# Designing a minibinder for a lytic transglycosylase domain-containing protein

The target is a lytic transglycosylase domain-containing protein from the Burkholderia cepacia complex.

Target sequence: MWIRFLSVWLTATFLVVQPRAALADCFDDAASFHHVNPVILRAIAIVESGGKTDATNRNSNGSVDYGMMQINSIHLPSLARYGIGKADLYNGCKSVYLGAWILRRSIDRYGNTWEAVGTYNSSTPVYRDRYAAKIKAMVNRLLTQGNGDQK

Starting binder sequence: MEIEKMHELQFLAMILYFMMKDSGMFEEGKEKLKEIRELAEKEGVDAAIEKVLKELEKVEKAQ

Computed backbone of the complex, before any changes:
């Protein structure tokens, strides 16, 4: 019995690393499931919250944006029907999946365009286009980081 | 109408994944999402929605 617990001890160290790997998997998994670009999802997370899962921001219309992907409170009634509450919006993986779902709906409505990406933030042209430019710049930065890893 | 069903499927499948992950079934949840996507591609959105609803009932009863 003691020898088996020694093996569990080593796997416990491995488990500390899993949260980061699981979060990285969530961007790729959510992107694959919702048929969106995973680099765009990562860029949205950085632009919206700096990748911070505890972000909360109040909008001028009284709605609130929650979590890493800044999921708007307008979605809470639909989520509540399935037992998903505000606290779940602060979960990093759930935030990424919800963000990917929102992005997919924008792409379906406006086409596979940077304009659709801009509507993640706003349908107002000046804010939409400004946001799209921010995400595009961040995507280019992330791809440059990836190029550094591809020796 | 067909687009709305696709969005409903994606939403329900996402909910199933959340419930499975909360139950400690992270890898099983990922595999289940893949199965649902493949079912929708092979047999259509309605078949996949029906499967997701059945899986949601299973997870709910296990709680």
């Amino acid at each position: 019995m003691w020898i088996r617990f020694l093996s569990v001890w080593l796997t416990a160290t491995f488990l500390v690393v899993q949260p980061r790997a699981a979060l990285a998997d969530c961007f790729d998994d959510a992107a694959s499931f919702h048929h969106v670009n995973p680099v765009i999802l990562r860029a949205i997370a950085i632009v919206e919250s700096g990748g911070k899962t505890d972000a909360t921001n109040r909008n001028s219309n009284g709605s609130v944006d929650y979590g890493m992907m800044q999921i708007n409170s307008i979605h809470l009634p639909s989520l509540a029907r399935y037992g998903i509450g505000k606290a779940d919006l602060y979960n990093g993986c759930k935030s990424v999946y919800l963000g990917a779902w929102i992005l997919r709906r924008s792409i379906d409505r406006y086409g596979n365009t940077w304009e659709a990406v801009g509507t993640y933030n706003s349908s107002t042209p000046v804010y939409r286009d400004r946001y799209a430019a921010k995400i595009k710049a961040m995507v280019n930065r992330l791809l440059t980081q990836g190029n550094g890893d591809q020796k | 109408m067909e687009i709305e069903k696709m969005h409903e499927l994606q939403f329900l499948a996402m909910i199933l994944y959340f419930m499975m992950k909360d139950s400690g079934m992270f890898e099983e949840g990922k595999e289940k999402l893949k199965e649902i996507r493949e079912l929708a591609e092979k047999e259509g959105v309605d078949a996949a929605i029906e499967k997701v609803l059945k899986e949601l009932e299973k997870v709910e009863k296990a709680q």

All structures and binding effects here come from computation, not from measurement.

## The middle of helix 1

Q: With the starting binder as the reference, what happens when helix 1 takes M to L at position 14 and D to Q at position 22?

A: The variant is predicted to be very damaging. In the reference, M14 lies against the target's Y97, L98 and W101, and D22 forms a salt bridge with target K94. Leucine is shorter and branched, and glutamine has no charge, so either mutation could be responsible. The variant cannot be placed reliably on the target.

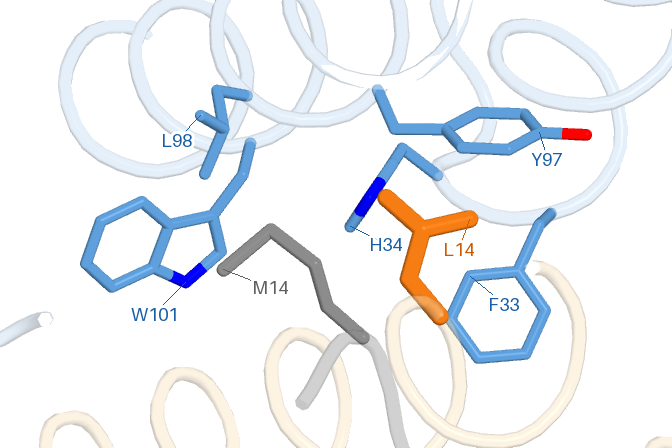
M to L at position 14, with the old side chain gray, the new one orange, and target residues including Y97, L98 and W101 blue. The close-ups each come from a single predicted structure, whose polar contacts are dashed; a bond that most other predictions lack is treated as absent in the text.

Q: What about M to R at position 14, with K to E at position 30 in helix 2?

A: This is expected to hurt badly, and no dependable binding arrangement emerges. Arginine would bring a charge to the nonpolar surface under M14. Glutamate would turn K30's salt bridge with target D29 into a meeting of like charges. Their separate costs are unknown.

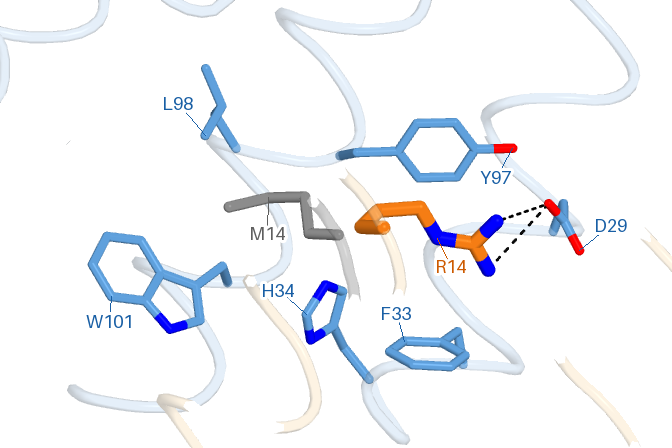
M to R at position 14, with target D29, Y97, L98 and W101.

Q: How does helix 1 respond to Q to M at position 10 and F to Y at position 18?

A: The pair is predicted to be damaging. In the reference, Q10 rests on target H34, and F18 on target I84, K94 and Y97. Tyrosine's hydroxyl may be awkward to bury there, but the variant's placement is uncertain and methionine may contribute too.

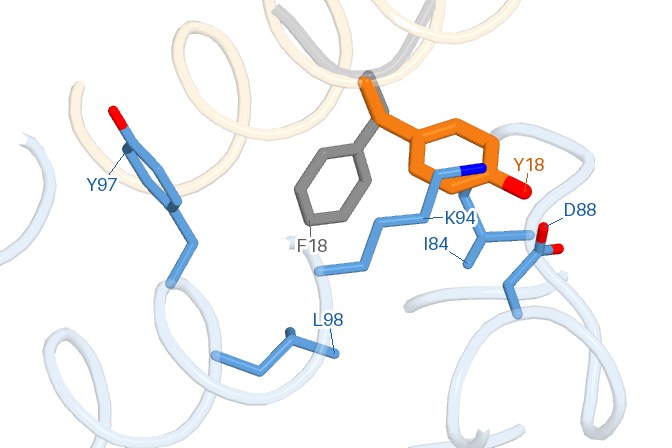
F to Y at position 18, laid onto the reference's pose, with target I84, K94 and Y97.

## Helix 3 and the surface around target F33

Q: What does E to R at position 60, in helix 3, do?

A: It is expected to help, and this variant becomes the reference. E60 has no lasting contact with the target, while R60 just brushes target R81. So faint a contact between two positive residues does not readily explain the gain.

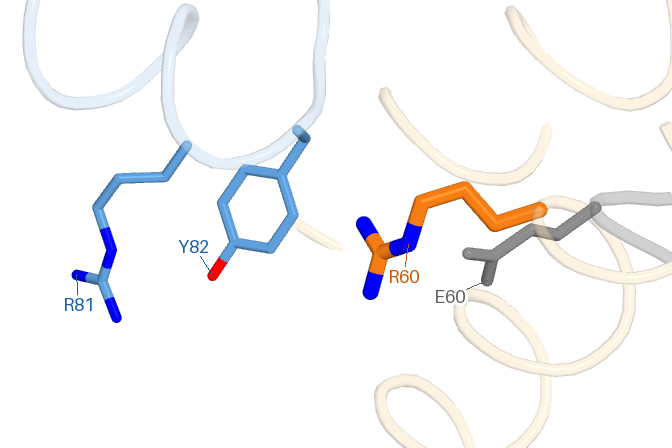
E to R at position 60, with target R81 and Y82.

Q: Suppose helix 1 takes Q to W at position 10 and F to T at position 11?

A: The result is predicted to be severely damaging, with no trustworthy bound structure. Q10 only grazes the target, whereas F11 sits against target S78, L79, Y82 and W101. Small, polar threonine probably cannot fill that space, though the bulky tryptophan could also interfere.

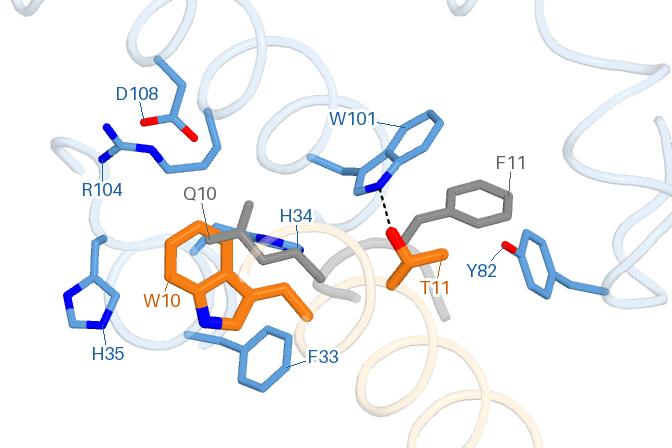
F to T at position 11 and Q to W at position 10, with target H34, Y82 and W101.

Q: What follows from Q to E at position 10, with F to I at position 26 in helix 2?

A: The combination is predicted to be advantageous, and both mutations enter the reference. Q10 skims target F33, H34, W101 and R104, while E10 settles against F33. Binder K21 also gains contact with target C93. Position 26 has no stable target contact before or after, but neither mutation is tested alone, so neither can take the credit.

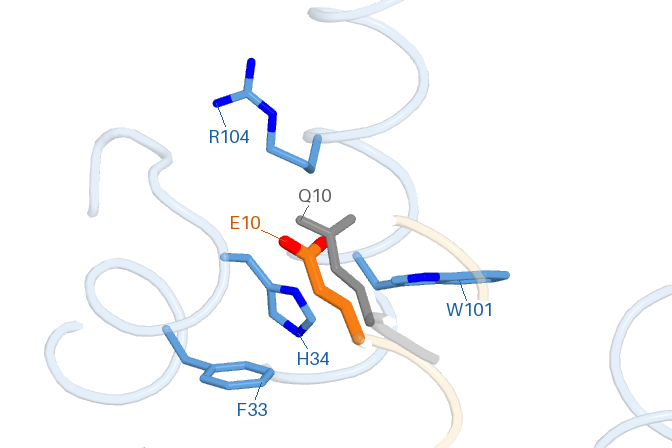
Q to E at position 10, with target F33, H34, W101 and R104.

Q: How does L to V at position 33, in helix 2, fare?

A: It is expected to help and is carried forward. Both side chains touch target F33. With valine, binder M14 gains target F33 and H34, and binder Y17 gains F33 too. Meanwhile binder E10 and A13 ease off that ring, and K21 leaves target C93. The smaller side chain may let helix 1 seat its larger residues more closely.

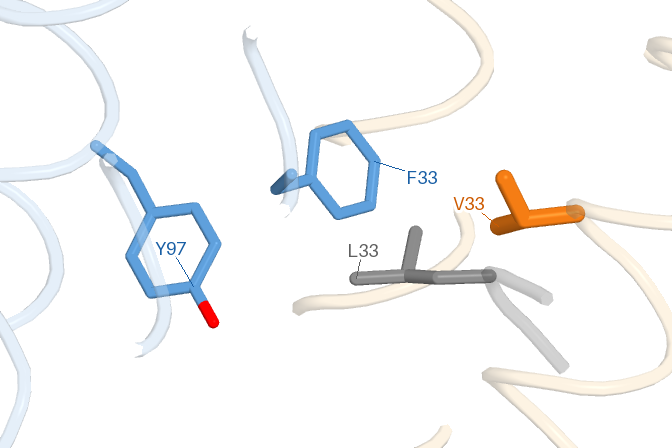
L to V at binder position 33, with target F33 and Y97.

## Binder position 14 and the surface around target Y82

Q: What comes of M to S at position 14 and I to V at position 15?

A: This variant is predicted to be highly damaging. M14 spans target F33, H34, Y97, L98 and W101, but serine reaches only F33. V15 keeps target I84 and loses Y82. Although binder F18 gains target C93, other contacts disappear, including the salt bridge from binder D22 to target K94. Shrinking both neighbors probably leaves the center underfilled.

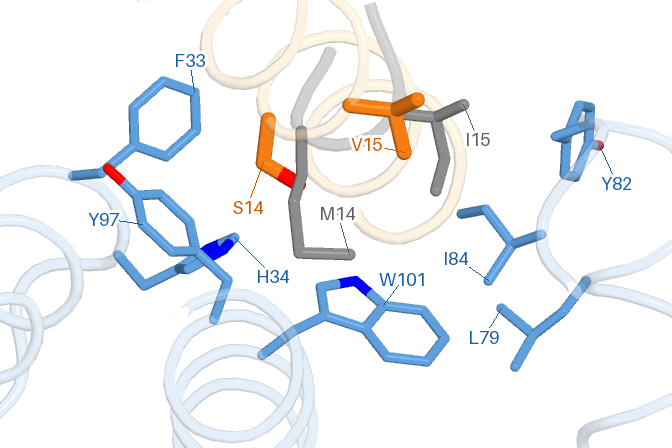
M to S at position 14 and I to V at position 15, with target F33, Y82, I84 and W101.

Q: And H to G at position 7, in helix 1, with M to L at position 14?

A: Together they are expected to hurt. Glycine keeps the backbone hydrogen bond to target W101, but loses histidine's packing against target R105 and D108 and its hydrogen bond to D108. It also tends to destabilize helices. L14 keeps methionine's contacts except W101, and either mutation may contribute.

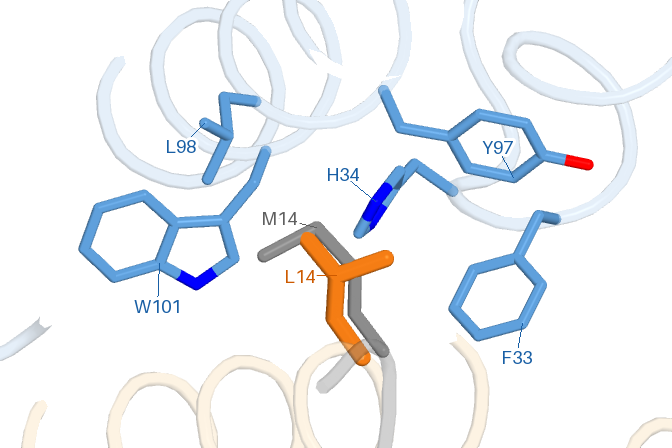
M to L at position 14, with target F33, H34, Y97, L98 and W101.

Q: What is the effect of I to E at position 26, with L to I at position 56 in helix 3?

A: The variant is predicted to be advantageous and becomes the reference. I56 lies on target Y82, as leucine does. I26 has no persistent target contact, while E26 comes near target D29, a like charge that would normally repel it. These contacts leave the gain unexplained.

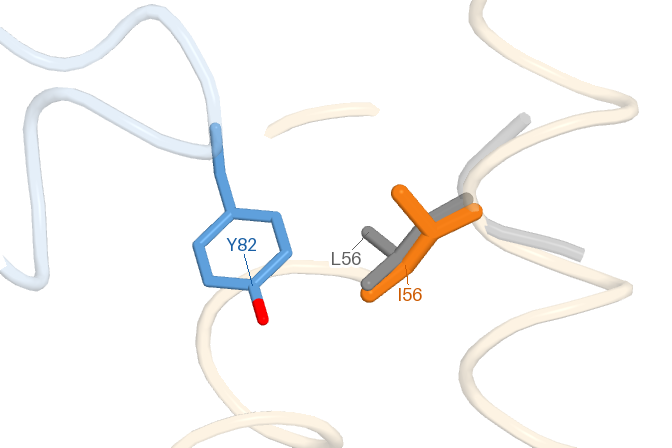
L to I at position 56, with target Y82.

Q: How do E to D at position 10 and M to Q at position 14 compare with this reference?

A: They are predicted to be tolerated, and the reference stays. Either acid at position 10 only grazes the target. Q14 loses target L98 and W101, but keeps F33, H34 and Y97 and adds a hydrogen bond to H34. Binder F18 picks up target L98. Glutamine is close to methionine in length, and its amide may make up for lost packing.

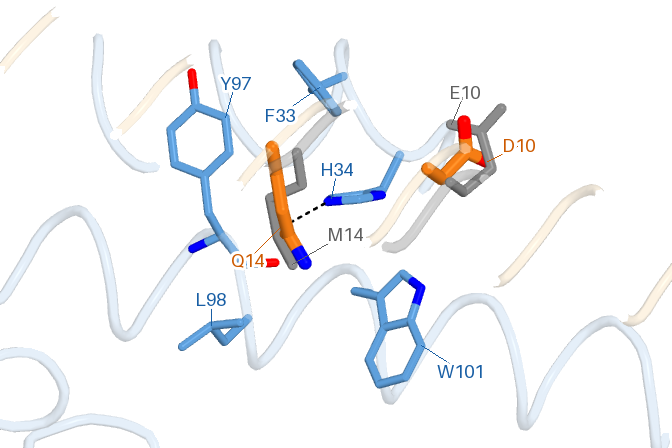
M to Q at position 14 and E to D at position 10, with target F33, H34, Y97 and W101.

## Along the length of helix 1

Q: What happens with E to Y at position 10 and D to E at position 22?

A: The pair is expected to hurt greatly. Unlike the lightly engaged E10, tyrosine packs against target H35 and hydrogen bonds to it. E22 retains the salt bridge with target K94, but its longer side chain approaches the negative D88 on the target. That repulsion, or the bulk of tyrosine, may outweigh the added contacts.

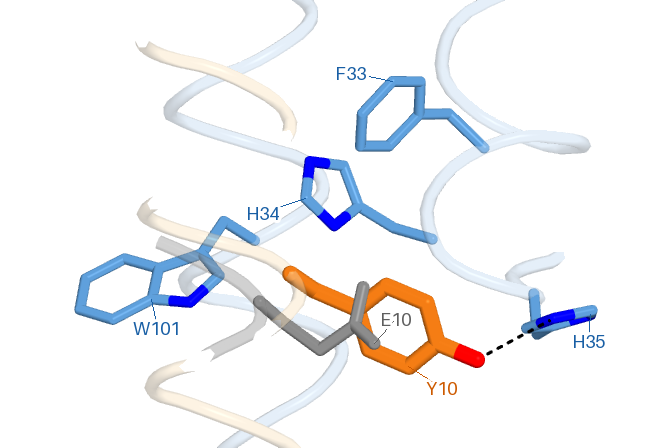
E to Y at position 10, with target F33, H34, H35 and W101.

Q: What does E to Q at position 4 do?

A: It is predicted to be neutral and is not kept. Neither side chain holds a target contact from this spot near the start of helix 1. Binder E26 is no longer close to target D29, with no evident benefit.

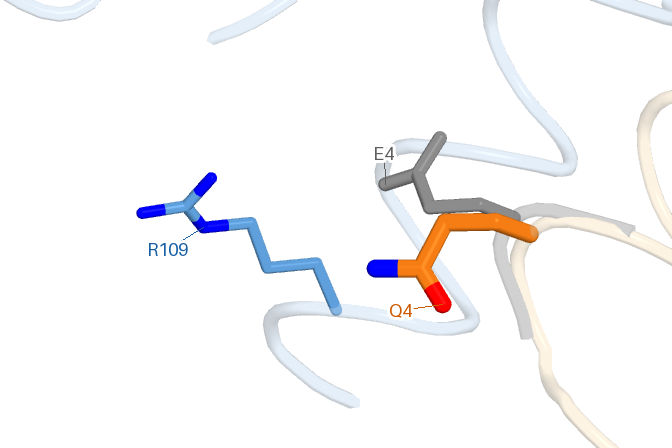
E to Q at position 4, with target R109.

Q: How about H to L at position 7?

A: Leucine is predicted to be tolerated, leaving the reference unchanged. It keeps the backbone hydrogen bond to target W101 and the packing against R105 and D108, and adds R104. The hydrogen bond to D108 goes, as does binder F11's contact with target Y82. Covering this patch may matter more than making that side-chain hydrogen bond.

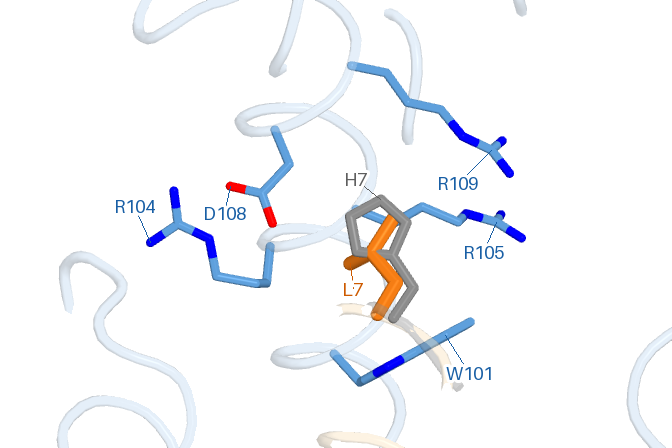
H to L at position 7, with target W101, R104, R105 and D108.

Q: What if the mutation is E to R at position 4?

A: It is expected to make little difference and is not adopted. Arginine, like glutamate, finds no lasting partner on the target, and binder E26 again parts from target D29. Charge at position 4 appears unimportant.

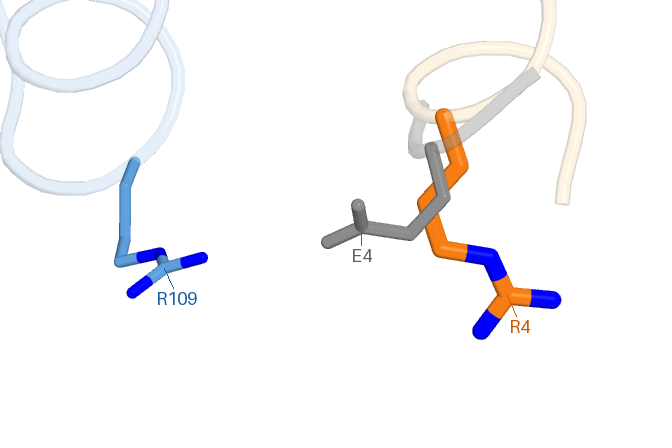
E to R at position 4, with target R109.

Q: How do Y to F at position 17 and F to M at position 18 fare?

A: The pair is predicted to be tolerated, without displacing the reference. F17 still meets target F33 and Y97, and M18 still meets target K94 and Y97. This suggests that nonpolar bulk can serve without the hydroxyl at 17 or the ring at 18.

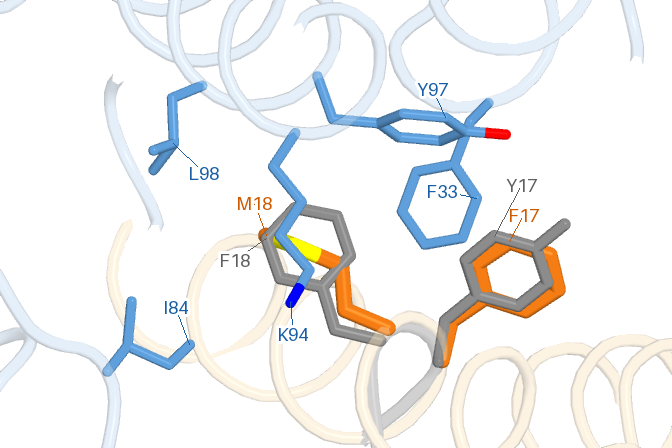
F to M at position 18 and Y to F at position 17, with target F33, K94 and Y97.

Q: What results from H to W at position 7?

A: Binding is expected to stay about the same, so histidine remains. Tryptophan also has a ring nitrogen that can donate a hydrogen bond, and it preserves the contacts with target W101, R105 and D108. Reaching target R109 as well brings no clear gain.

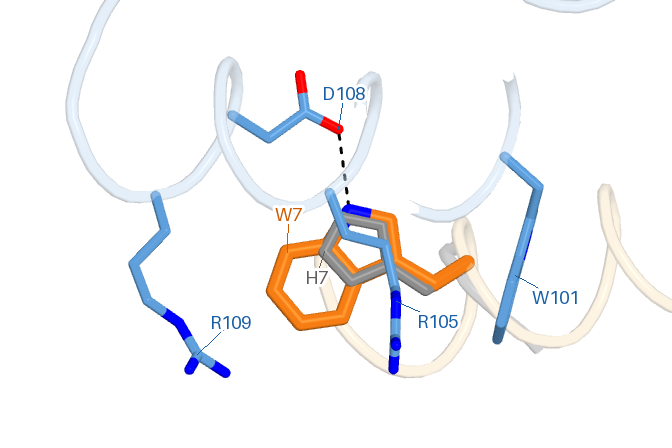
H to W at position 7, with target W101, R105, D108 and R109.

Q: What about A to S at position 13 with M to R at position 14?

A: This is predicted to be very damaging, and the binder finds no convincing position on the target. In the reference, A13 only brushes target F33, while M14 fills the largely nonpolar center. Both variants with R14 fare badly, which suggests a cost for burying its charge, although each carries a second mutation.

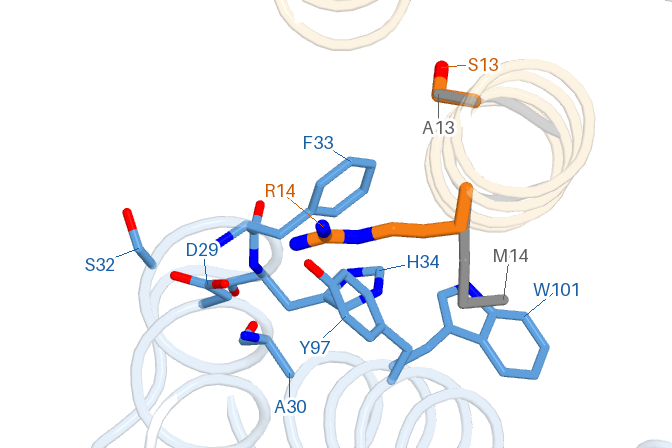
M to R at position 14 and A to S at position 13, laid onto the reference's pose, with target F33, H34, Y97 and W101.

Q: What follows from E to G at position 4 and Y to I at position 17?

A: The variant is expected to hurt and is set aside. Position 4 stays free of steady contacts, and I17 still touches target F33 and Y97. Binder F18 gains target L98, while binder I56 loses target Y82. Isoleucine may fit between the rings less well than an aromatic residue, or glycine may loosen the helix.

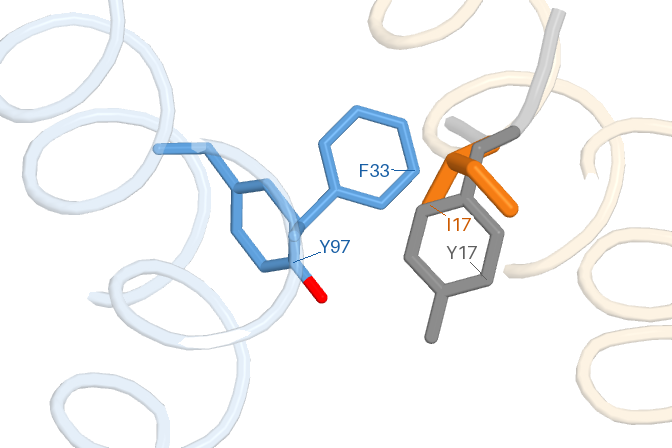
Y to I at position 17, with target F33 and Y97.

## The whole interface

The best design of the series carries Q to E at position 10, F to E at position 26, L to V at position 33, L to I at position 56 and E to R at position 60. It is predicted to be far better than the start, and its interface is modelled with confidence.

Final binder sequence: MEIEKMHELEFLAMILYFMMKDSGMEEEGKEKVKEIRELAEKEGVDAAIEKVLKEIEKVRKAQ

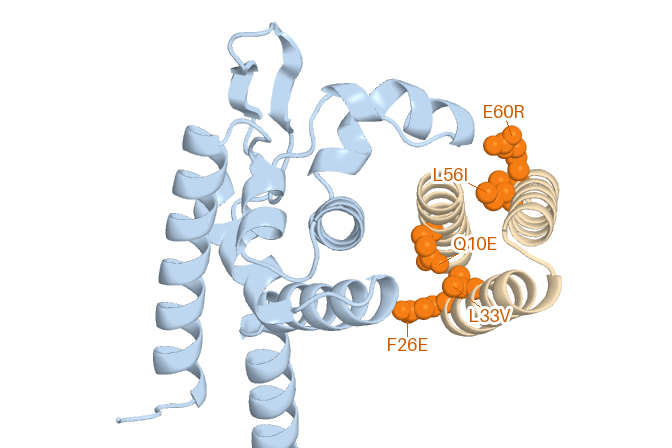
The final complex, with the target pale blue, the binder pale orange and the side chains that differ from the start as orange spheres.

The predictions favor a broad nonpolar face on helix 1. Binder F11, L12 and I15 gather around target Y82, M14 spans the surface between target F33 and W101, and Y17 and F18 cover target Y97. Position 14 seems to suit a long, unbranched, uncharged side chain, either methionine or glutamine. Position 17 does well with an aromatic ring, and position 18 with phenylalanine or methionine.

At one end of this face, position 7 accepts histidine, leucine or tryptophan against target R105 and D108. At the other, aspartate at 22 pairs with target K94. On the supporting helices, the predictions favor valine at 33 against target F33, and arginine at 60, which in the final model hydrogen bonds to the backbone of target R81. Binder L53 and I56 add nonpolar cover for target Y82.

The predictions argue against shrinking positions 7, 11, 14 or 15 to the smaller residues in the damaging variants (glycine, threonine, serine and valine, respectively). They also disfavor arginine or leucine at 14, large aromatics at 10, isoleucine at 17, tyrosine at 18, glutamate at 30 and replacing D22. Each of these cautions comes from paired mutations, so the share belonging to any one position remains an inference.